Engineer: One tryptophan stands out at this site on the target, the C2 domain of rat extended synaptotagmin-1. It is a broad aromatic side chain on a strand, next to a loop of smaller, mostly polar residues. The binder is a nanobody. These are the starting sequences.
Target: PLGQVKLTVWYHSDEQKLISIIHSCRALRQNGRDLPDPYVSVLLLPDKNRGTKRKTSQKKRTLNPEFNERFEWDLPLDGTLRRKLDVSVKSNSSFMSRERELLGKVQLDLAEIDLSQGAAQWY
Starting nanobody: EVQLVESGGGLVQAGGFLRLSCELRGSTFSNYAMAWFRQAPGKEREFVAGMNLLPLYGEFVKGRFTISRDNAKSTVYLQMSSLKPEDTAIYFCARRSSGGLSIRNPDNYYWGRGTQVTVSS

Predicted complex (target, then binder):
């Protein structure tokens, strides 16, 4: 089974911002002997002007990282509803390696999410 | 049977104020997303405002309207200010039949009959 990520996502109409909190992951897979150093990368698709990518801090040697990191994107609601939130959990295999390991991925269609609820959910 | 009863529409001068009300009858009110949509002649129905826990507004609102709800009265409100002639439309109250608020899919709402708002210049 693949791991899960717990996040919230909502839209703040007064500030015209899409907001997400990346809370934690659980039961991430382990490829090999070493525990991964996971982080979460999020972006809005399509990613015009390469300005939407955000990353959490990296947590060391864990399959159950806890982040609780908030990210914001400035865009109007209509634009938000045309996009997906792409959430990837990744780990570097070593300090000097350019190889990154994908531990899990989910895409959330923002038109299908209740952006007025703001509740944390596992994905 | 679920019934949505809108009130508060009417004729108002540009720059004016109106407060729309919508009472839900025949079903529980709490835990359902509530929304206001509008439809001007010759246009498609357009999302105005909605809420489950948090308010959400269409882009054209730009701070001029406020949605609120009173669970004790099973009523959702739309306080409208700084009204413009382009706000002229039939305003519909809607309750989601199941699930959370959906802005782009009107098919899963119970709809009120609507209340006319006319803004003269």
Which residue is it, and how does the nanobody meet it?

Analyst: It is the target's Trp10, counting straight along each chain as shown. In the starting pose the nanobody's Leu54, in CDR2, packs on Trp10 and on the target's Ser116. Around it, nanobody Asn52 hydrogen-bonds to target Asp114, and Leu56 packs on target Tyr11 and Leu77. CDR3 adds Ile103 and Arg104 along a target helix that includes Leu81. Structures and outcomes here are all computed, and no experiment has checked them.

Engineer: The first design pairs two mutations, Asn52 to Gly in CDR2 and Arg96 to Thr in CDR3. Do they weaken binding?

Analyst: Yes, they are predicted to, so the baseline stays as it is. Asn52 hydrogen-bonds to the target's Asp114 and packs on its Ser116, while Arg96 has no steady target contact. The variant's own pose is too uncertain to read. Glycine has no side chain to replace what asparagine offers, which may explain the loss, though the pair was only tested together.

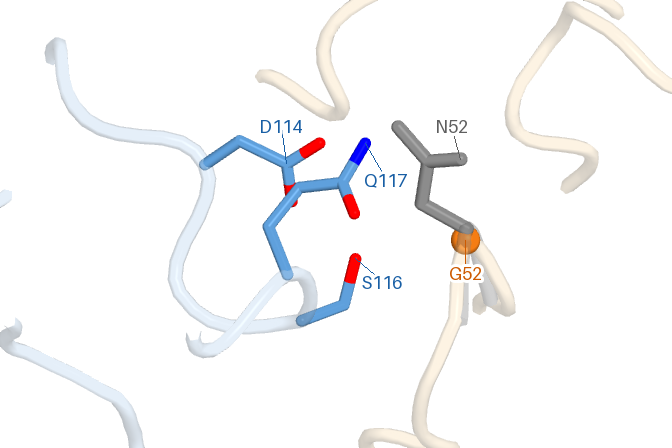
Close-up of Asn52 to Gly, with the old side chain in gray, the new one in orange and target residues Asp114, Ser116 and Gln117 in blue. Here and below, any dashes link polar atoms that lie close in one sampled model; a bond that most other predictions lack is treated as absent in the text.

Engineer: Next come Met51 to Ile, Asn52 to Ile and Leu54 to Phe, all in CDR2. Would this variant outcompete the baseline for the target?

Analyst: No, it would plausibly lose, and by a large predicted margin. The baseline is kept. Met51 only grazes the target's Ser116, but Asn52 bonds to Asp114 and Leu54 packs on Trp10. No reliable pose shows what replaces those contacts. One likely problem is that isoleucine at 52 is greasy and cannot hydrogen-bond to an acidic partner through its side chain. The shares of the three mutations can't be separated.

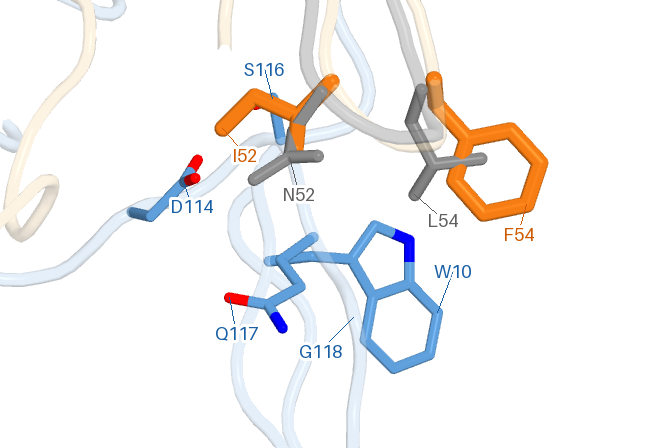
Close-up of Asn52 to Ile and Leu54 to Phe, laid onto the earlier pose, with target residues Trp10, Asp114 and Ser116 among those drawn.

Engineer: Now Leu54 to Ile together with Leu56 to Asn. Does that sacrifice binding strength?

Analyst: Yes, the model expects strength to be sacrificed, and the mutations are dropped. Leu54 covers the target's Trp10, and Leu56 sits against Tyr11 and Leu77. The new contacts can't be placed with confidence. Asparagine is polar where leucine met largely nonpolar surface, so it probably suits that spot less well. Whether isoleucine at 54 also hurts is left open.

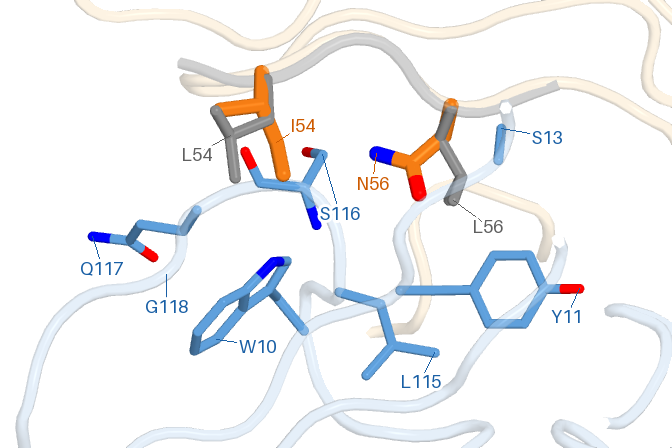
Close-up of Leu54 to Ile and Leu56 to Asn, laid onto the earlier pose, with target residues Trp10, Tyr11 and Ser116 among those drawn.

Engineer: The next design carries Asn52 to Asp, Leu53 to Gln and Gly100 to Ala. Does it weaken binding?

Analyst: Yes, and the predicted drop is large, so the baseline holds. Asn52 is the residue bonded to the target's Asp114. Leu53 meets Ser116 backbone to backbone, and Gly100 in CDR3 lies at the edge of contact with Asp114. The variant's contacts are unresolved. Aspartate at 52 would bring a negative charge towards an acidic residue, a plausible source of repulsion, but the other two mutations may contribute.

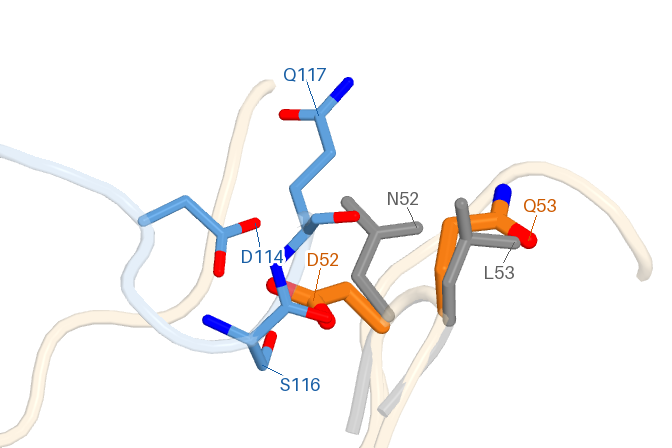
Close-up of Asn52 to Asp and Leu53 to Gln, laid onto the earlier pose, with target residues Asp114, Ser116 and Gln117.

Engineer: Take Leu54 to Ile again, this time with Leu56 to Thr. Would it outcompete the baseline?

Analyst: Plausibly not; it is predicted to lose, and nothing is carried forward. The old contacts at stake are Leu54 on the target's Trp10 and Ser116, and Leu56 on Tyr11 and Leu77. The replacements have no trustworthy pose. Threonine is smaller and more polar than leucine, so it likely fills the space at 56 less well. Because isoleucine at 54 came along again, neither position can be blamed alone.

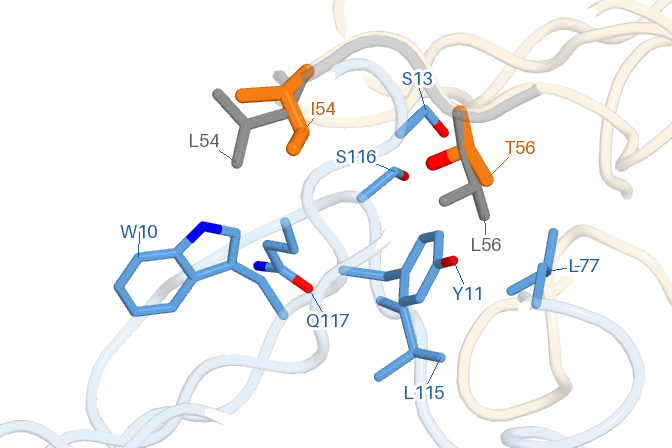
Close-up of Leu54 to Ile and Leu56 to Thr, laid onto the earlier pose, with target residues Trp10, Tyr11 and Leu77 among those drawn.

Engineer: What about Leu56 to Ile, Tyr57 to Lys and Arg104 to Lys? Is binding strength sacrificed?

Analyst: Yes, by prediction it is, and the baseline is unchanged. Leu56 packs on the target's Tyr11 and Leu77. Tyr57 packs on Ser13 and also bonds to it through its own backbone. In CDR3, Arg104 lies against Leu81 and Ala111. How the new side chains settle is unclear. Lysine at 57 lacks tyrosine's broad ring, which could cost packing, but the blame may be shared.

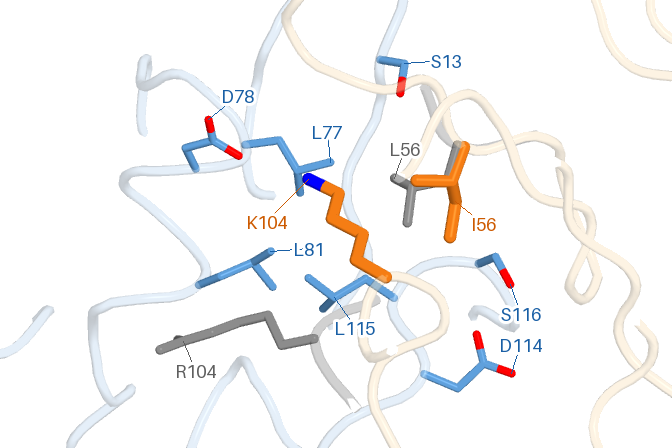
Close-up of Leu56 to Ile and Arg104 to Lys, laid onto the earlier pose, with target residues Leu77, Leu81 and Ser13 among those drawn.

Engineer: Asn52 to Asp returns, now with Arg104 to Thr. Does this pair weaken binding?

Analyst: Yes, it is predicted to do so heavily, and the baseline stays. Asn52 loses its amide next to the target's Asp114, and Arg104 gives up the long side chain that packs on Leu81 and Ala111. The resulting pose is not dependable. Like charges at 52 and Asp114 remain a reasonable suspect, since both designs with this aspartate fall far behind. Each had other mutations, so that is a pattern and not proof.

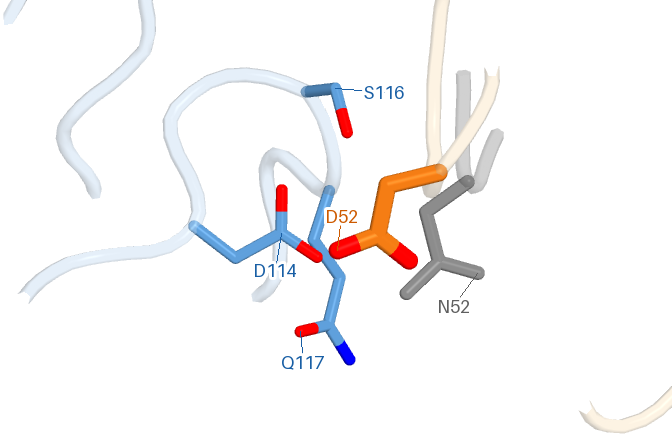
Close-up of Asn52 to Asp, laid onto the earlier pose, with target residues Asp114, Ser116 and Gln117.

Engineer: Here is a single mutation, Gly58 to Glu in CDR2. Would it outcompete the baseline?

Analyst: No, it would plausibly lose, according to the prediction, and glycine is kept. Gly58 makes only marginal contact with the target's Leu77, and the glutamate's position is uncertain. Target Asp78 is next door, so an added negative charge may be unwelcome. With nothing else changed, the predicted loss belongs to this mutation.

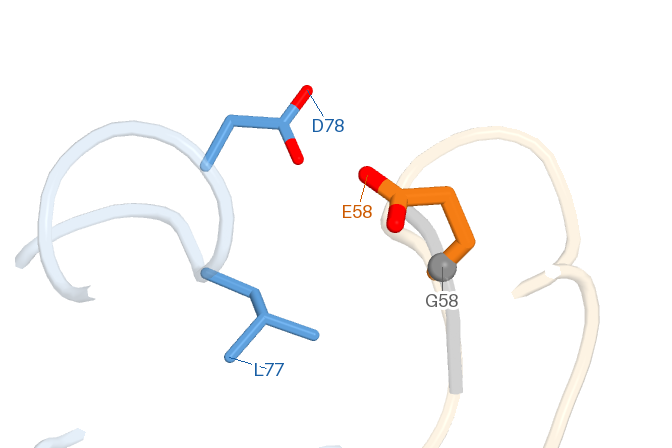
Close-up of Gly58 to Glu, laid onto the earlier pose, with target residues Leu77 and Asp78.

Engineer: Now Gly58 to Thr, Glu59 to Ser and Ile103 to Glu together. Does that sacrifice binding strength?

Analyst: Yes, a loss of strength is predicted, and the baseline is retained. Glu59's side chain hydrogen-bonds to the target's backbone at Leu77 and Asp78, despite sitting near Asp78's like charge. Ile103 packs on Leu77 and Leu81. The model does not settle on new contacts. Glutamate at 103 would put a charge against two greasy leucines, probably a poor match. How much each mutation costs is unknown.

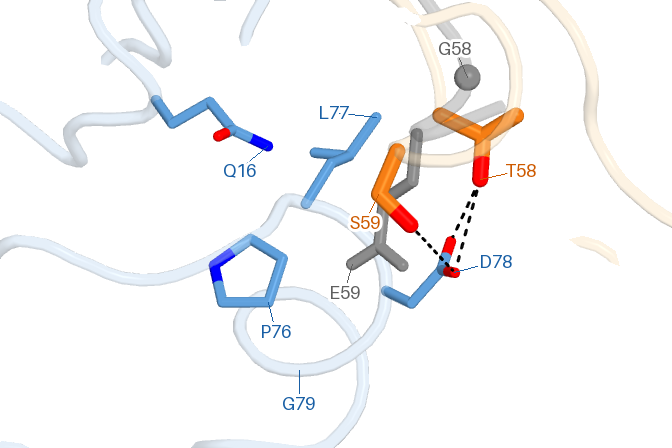
Close-up of Gly58 to Thr and Glu59 to Ser, with target residues Pro76, Leu77 and Asp78 among those drawn.

Engineer: The next set is Leu53 to Phe, Leu54 to Val and Leu101 to Phe. Does it weaken binding?

Analyst: Yes, that is the prediction, so none of the three is adopted. Leu53 and Leu101 reach the target through their backbones, at Ser116 and Asp114 respectively. Leu54 also uses its side chain, against Trp10. The altered interface can't be read reliably. Valine is shorter than leucine and may cover less of the tryptophan, although either phenylalanine could also be at fault.

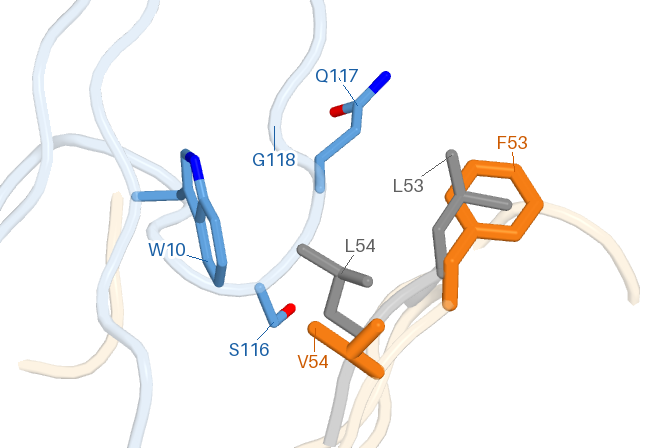
Close-up of Leu53 to Phe and Leu54 to Val, with target residues Trp10, Ser116, Gln117 and Gly118.

Engineer: And Leu54 to Arg with Gly100 to Tyr? Would that variant outcompete the baseline?

Analyst: Plausibly it would lose, so the baseline is not replaced. Leu54 is the residue on the target's Trp10 and Ser116, while Gly100 lies just within reach of Asp114. No firm pose emerges for arginine or tyrosine. Swapping a compact greasy side chain for a long charged one probably disrupts the packing at 54. The tyrosine's effect is not isolated.

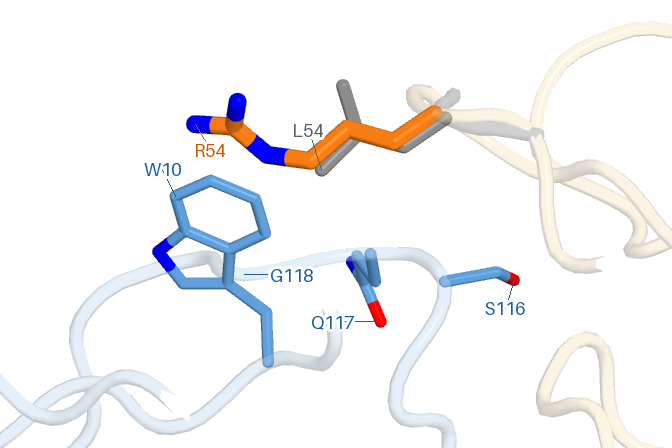
Close-up of Leu54 to Arg, with target residues Trp10, Ser116, Gln117 and Gly118.

Engineer: Tyr57 to Lys comes back, paired with Ile103 to Leu. Is binding strength sacrificed?

Analyst: Yes, the computed ranking says so, and the baseline stands. Tyr57 packs on the target's Ser13, and Ile103 on Leu77 and Leu81. The new arrangement is uncertain. Leucine at 103 is still greasy and similar in size, so the lost tyrosine ring is the easier change to suspect. A shape mismatch at 103 remains possible.

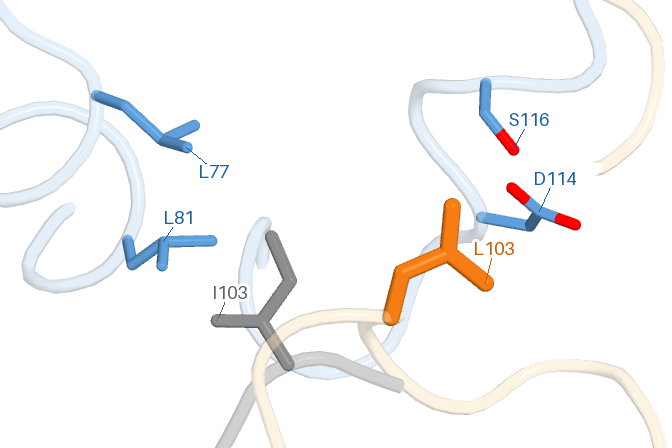
Close-up of Ile103 to Leu, laid onto the earlier pose, with target residues Leu77, Leu81, Asp114 and Ser116.

Engineer: Another single mutation: Leu101 to Glu in CDR3. Does it weaken binding?

Analyst: Yes, it is predicted to, and leucine stays. Leu101 hydrogen-bonds to the target's Asp114 through its backbone. The glutamate variant has no clear pose, but it adds a negative charge close to an acidic residue, so repulsion is a fair inference. Here the loss can be assigned to one mutation.

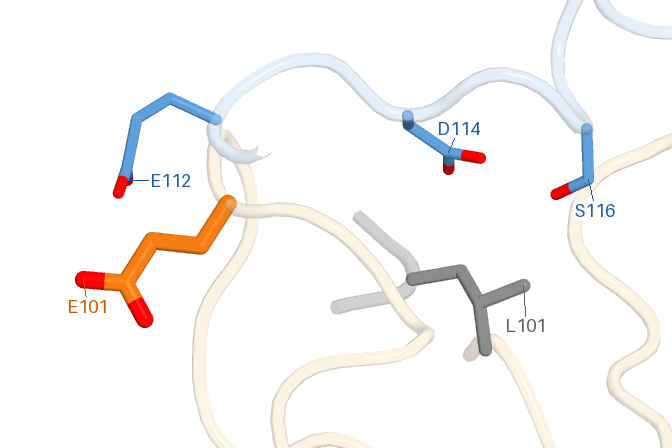
Close-up of Leu101 to Glu, laid onto the earlier pose, with target residues Glu112, Asp114 and Ser116.

Engineer: Now Asn31 to Ser in CDR1 with Asn52 to Ser in CDR2. Would this variant outcompete the baseline?

Analyst: Yes, plausibly it would; it is predicted to bind better and becomes the new baseline. Residue 31 has no steady target contact before or after. Ser52 keeps the bond to the target's Asp114, adds a side-chain bond to Ser116, retains its backbone bond there and packs on Gln117. Serine is small, polar and uncharged, which seems to suit this spot. The contacts point to position 52, but the pair was not split.

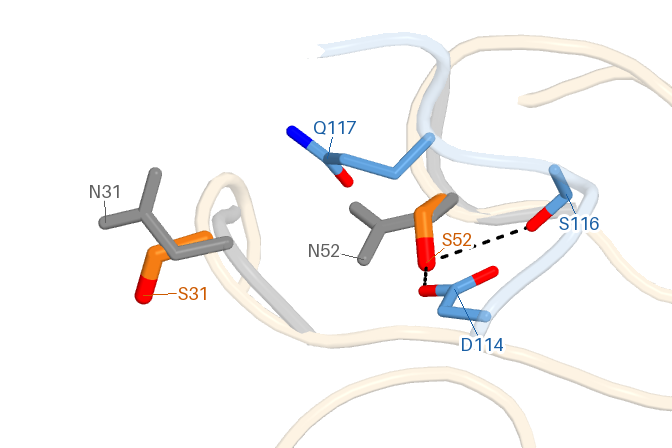
Close-up of Asn31 to Ser and Asn52 to Ser, with target residues Asp114, Ser116 and Gln117.

Engineer: On that new baseline, Leu53 becomes Asp. Does the mutation sacrifice binding strength?

Analyst: No, strength is predicted to improve, and Asp53 is carried forward. The backbone pairing with the target's Ser116 and the packing on Gln117 both persist. What is new is a hydrogen bond from the aspartate side chain to the backbone of Gly118. That polar contact, which leucine cannot make, is the likely reason. Nearby, Ser52 now packs on Ser116 and Leu56 on Leu115. As a lone mutation, it earns the predicted gain.

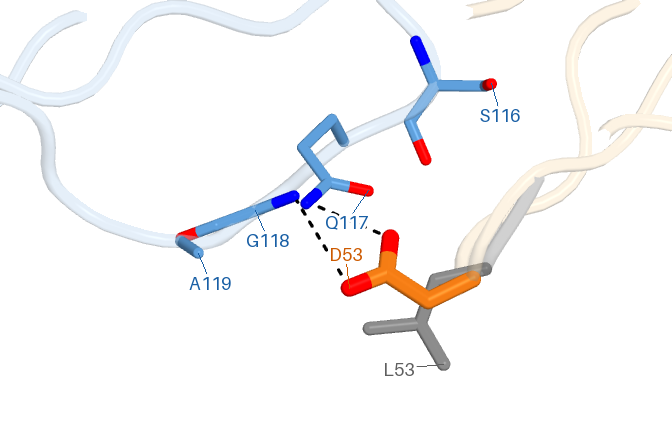
Close-up of Leu53 to Asp, with target residues Ser116, Gln117, Gly118 and Ala119.

Engineer: The next design returns Ser31 to Asn and adds Pro106 to Leu and Asp107 to Asn in CDR3. Does it weaken binding?

Analyst: No, it is predicted to strengthen it, and all three mutations enter the baseline. None of these residues has a steady target contact, old or new, so the contacts don't explain the gain. Nor can it be assigned to one of the three.

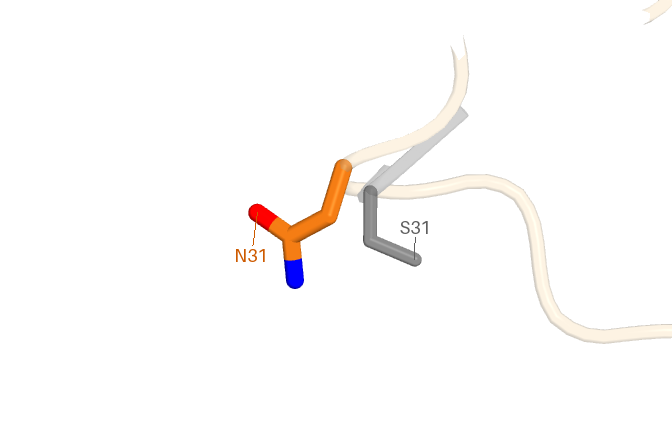
Close-up of Ser31 to Asn, where no target residue is close enough to be drawn.

Engineer: From there, Ser52 to Gly, Asp53 to Leu and Gly58 to Leu. Would this variant outcompete the baseline?

Analyst: No, it would plausibly lose, with a large predicted drop, and the baseline is kept. Ser52 bonds to the target's Asp114 and Ser116, and Asp53 to the backbone of Gly118. The variant's pose is unresolved, but glycine and leucine cannot make those side-chain bonds, which may account for much of the loss. Leucine at 58 is a further unknown.

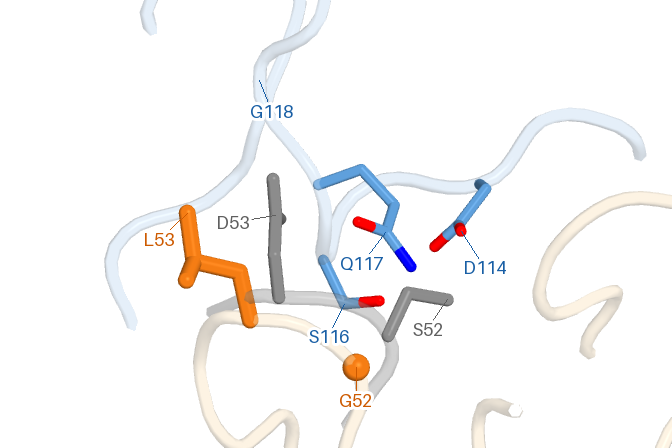
Close-up of Ser52 to Gly and Asp53 to Leu, with target residues Asp114, Ser116, Gln117 and Gly118.

Engineer: Which design ends up best, and how does it differ from the start?

Analyst: The best is the one that brought in Leu106 and Asn107. Against the start it carries Ser52, Asp53, Leu106 and Asn107, with Asn31 back in place. It is predicted to be far better than the starting nanobody, and its modelled interface is held with moderate confidence.
Final nanobody: EVQLVESGGGLVQAGGFLRLSCELRGSTFSNYAMAWFRQAPGKEREFVAGMSDLPLYGEFVKGRFTISRDNAKSTVYLQMSSLKPEDTAIYFCARRSSGGLSIRNLNNYYWGRGTQVTVSS

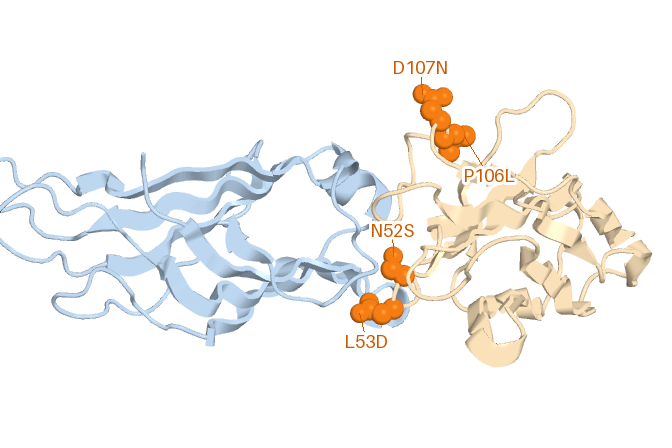
The whole final complex, with the target in pale blue, the nanobody in pale orange and the side chains that differ from the start as orange spheres.

Engineer: So what does this target want from a binder?

Analyst: The predictions favor a CDR2 that puts small or polar groups on the target's 114 to 118 loop and greasy ones beside it. At 52, they favor a small, neutral, polar residue: serine did best, while glycine, isoleucine and aspartate all appeared in losing designs. At 53, aspartate is the clearest gain, since it was tested alone and reaches Gly118.

Leucine at 54 looks right for Trp10; isoleucine, valine, phenylalanine and arginine all came in losing sets, though never alone. The same caution applies to keeping leucine at 56 for Tyr11 and Leu77, tyrosine at 57 for Ser13, and isoleucine at 103 for Leu77 and Leu81. Glu59 and Arg104 are also best left alone on present evidence.

Avoid glutamate at 58 and 101, where single mutations were predicted to hurt near Asp78 and Asp114. Negative charge is not barred everywhere, as Asp53 shows; it needs a partner such as a free backbone group. Finally, positions 106 and 107 may matter without touching the target, for reasons the contacts don't reveal.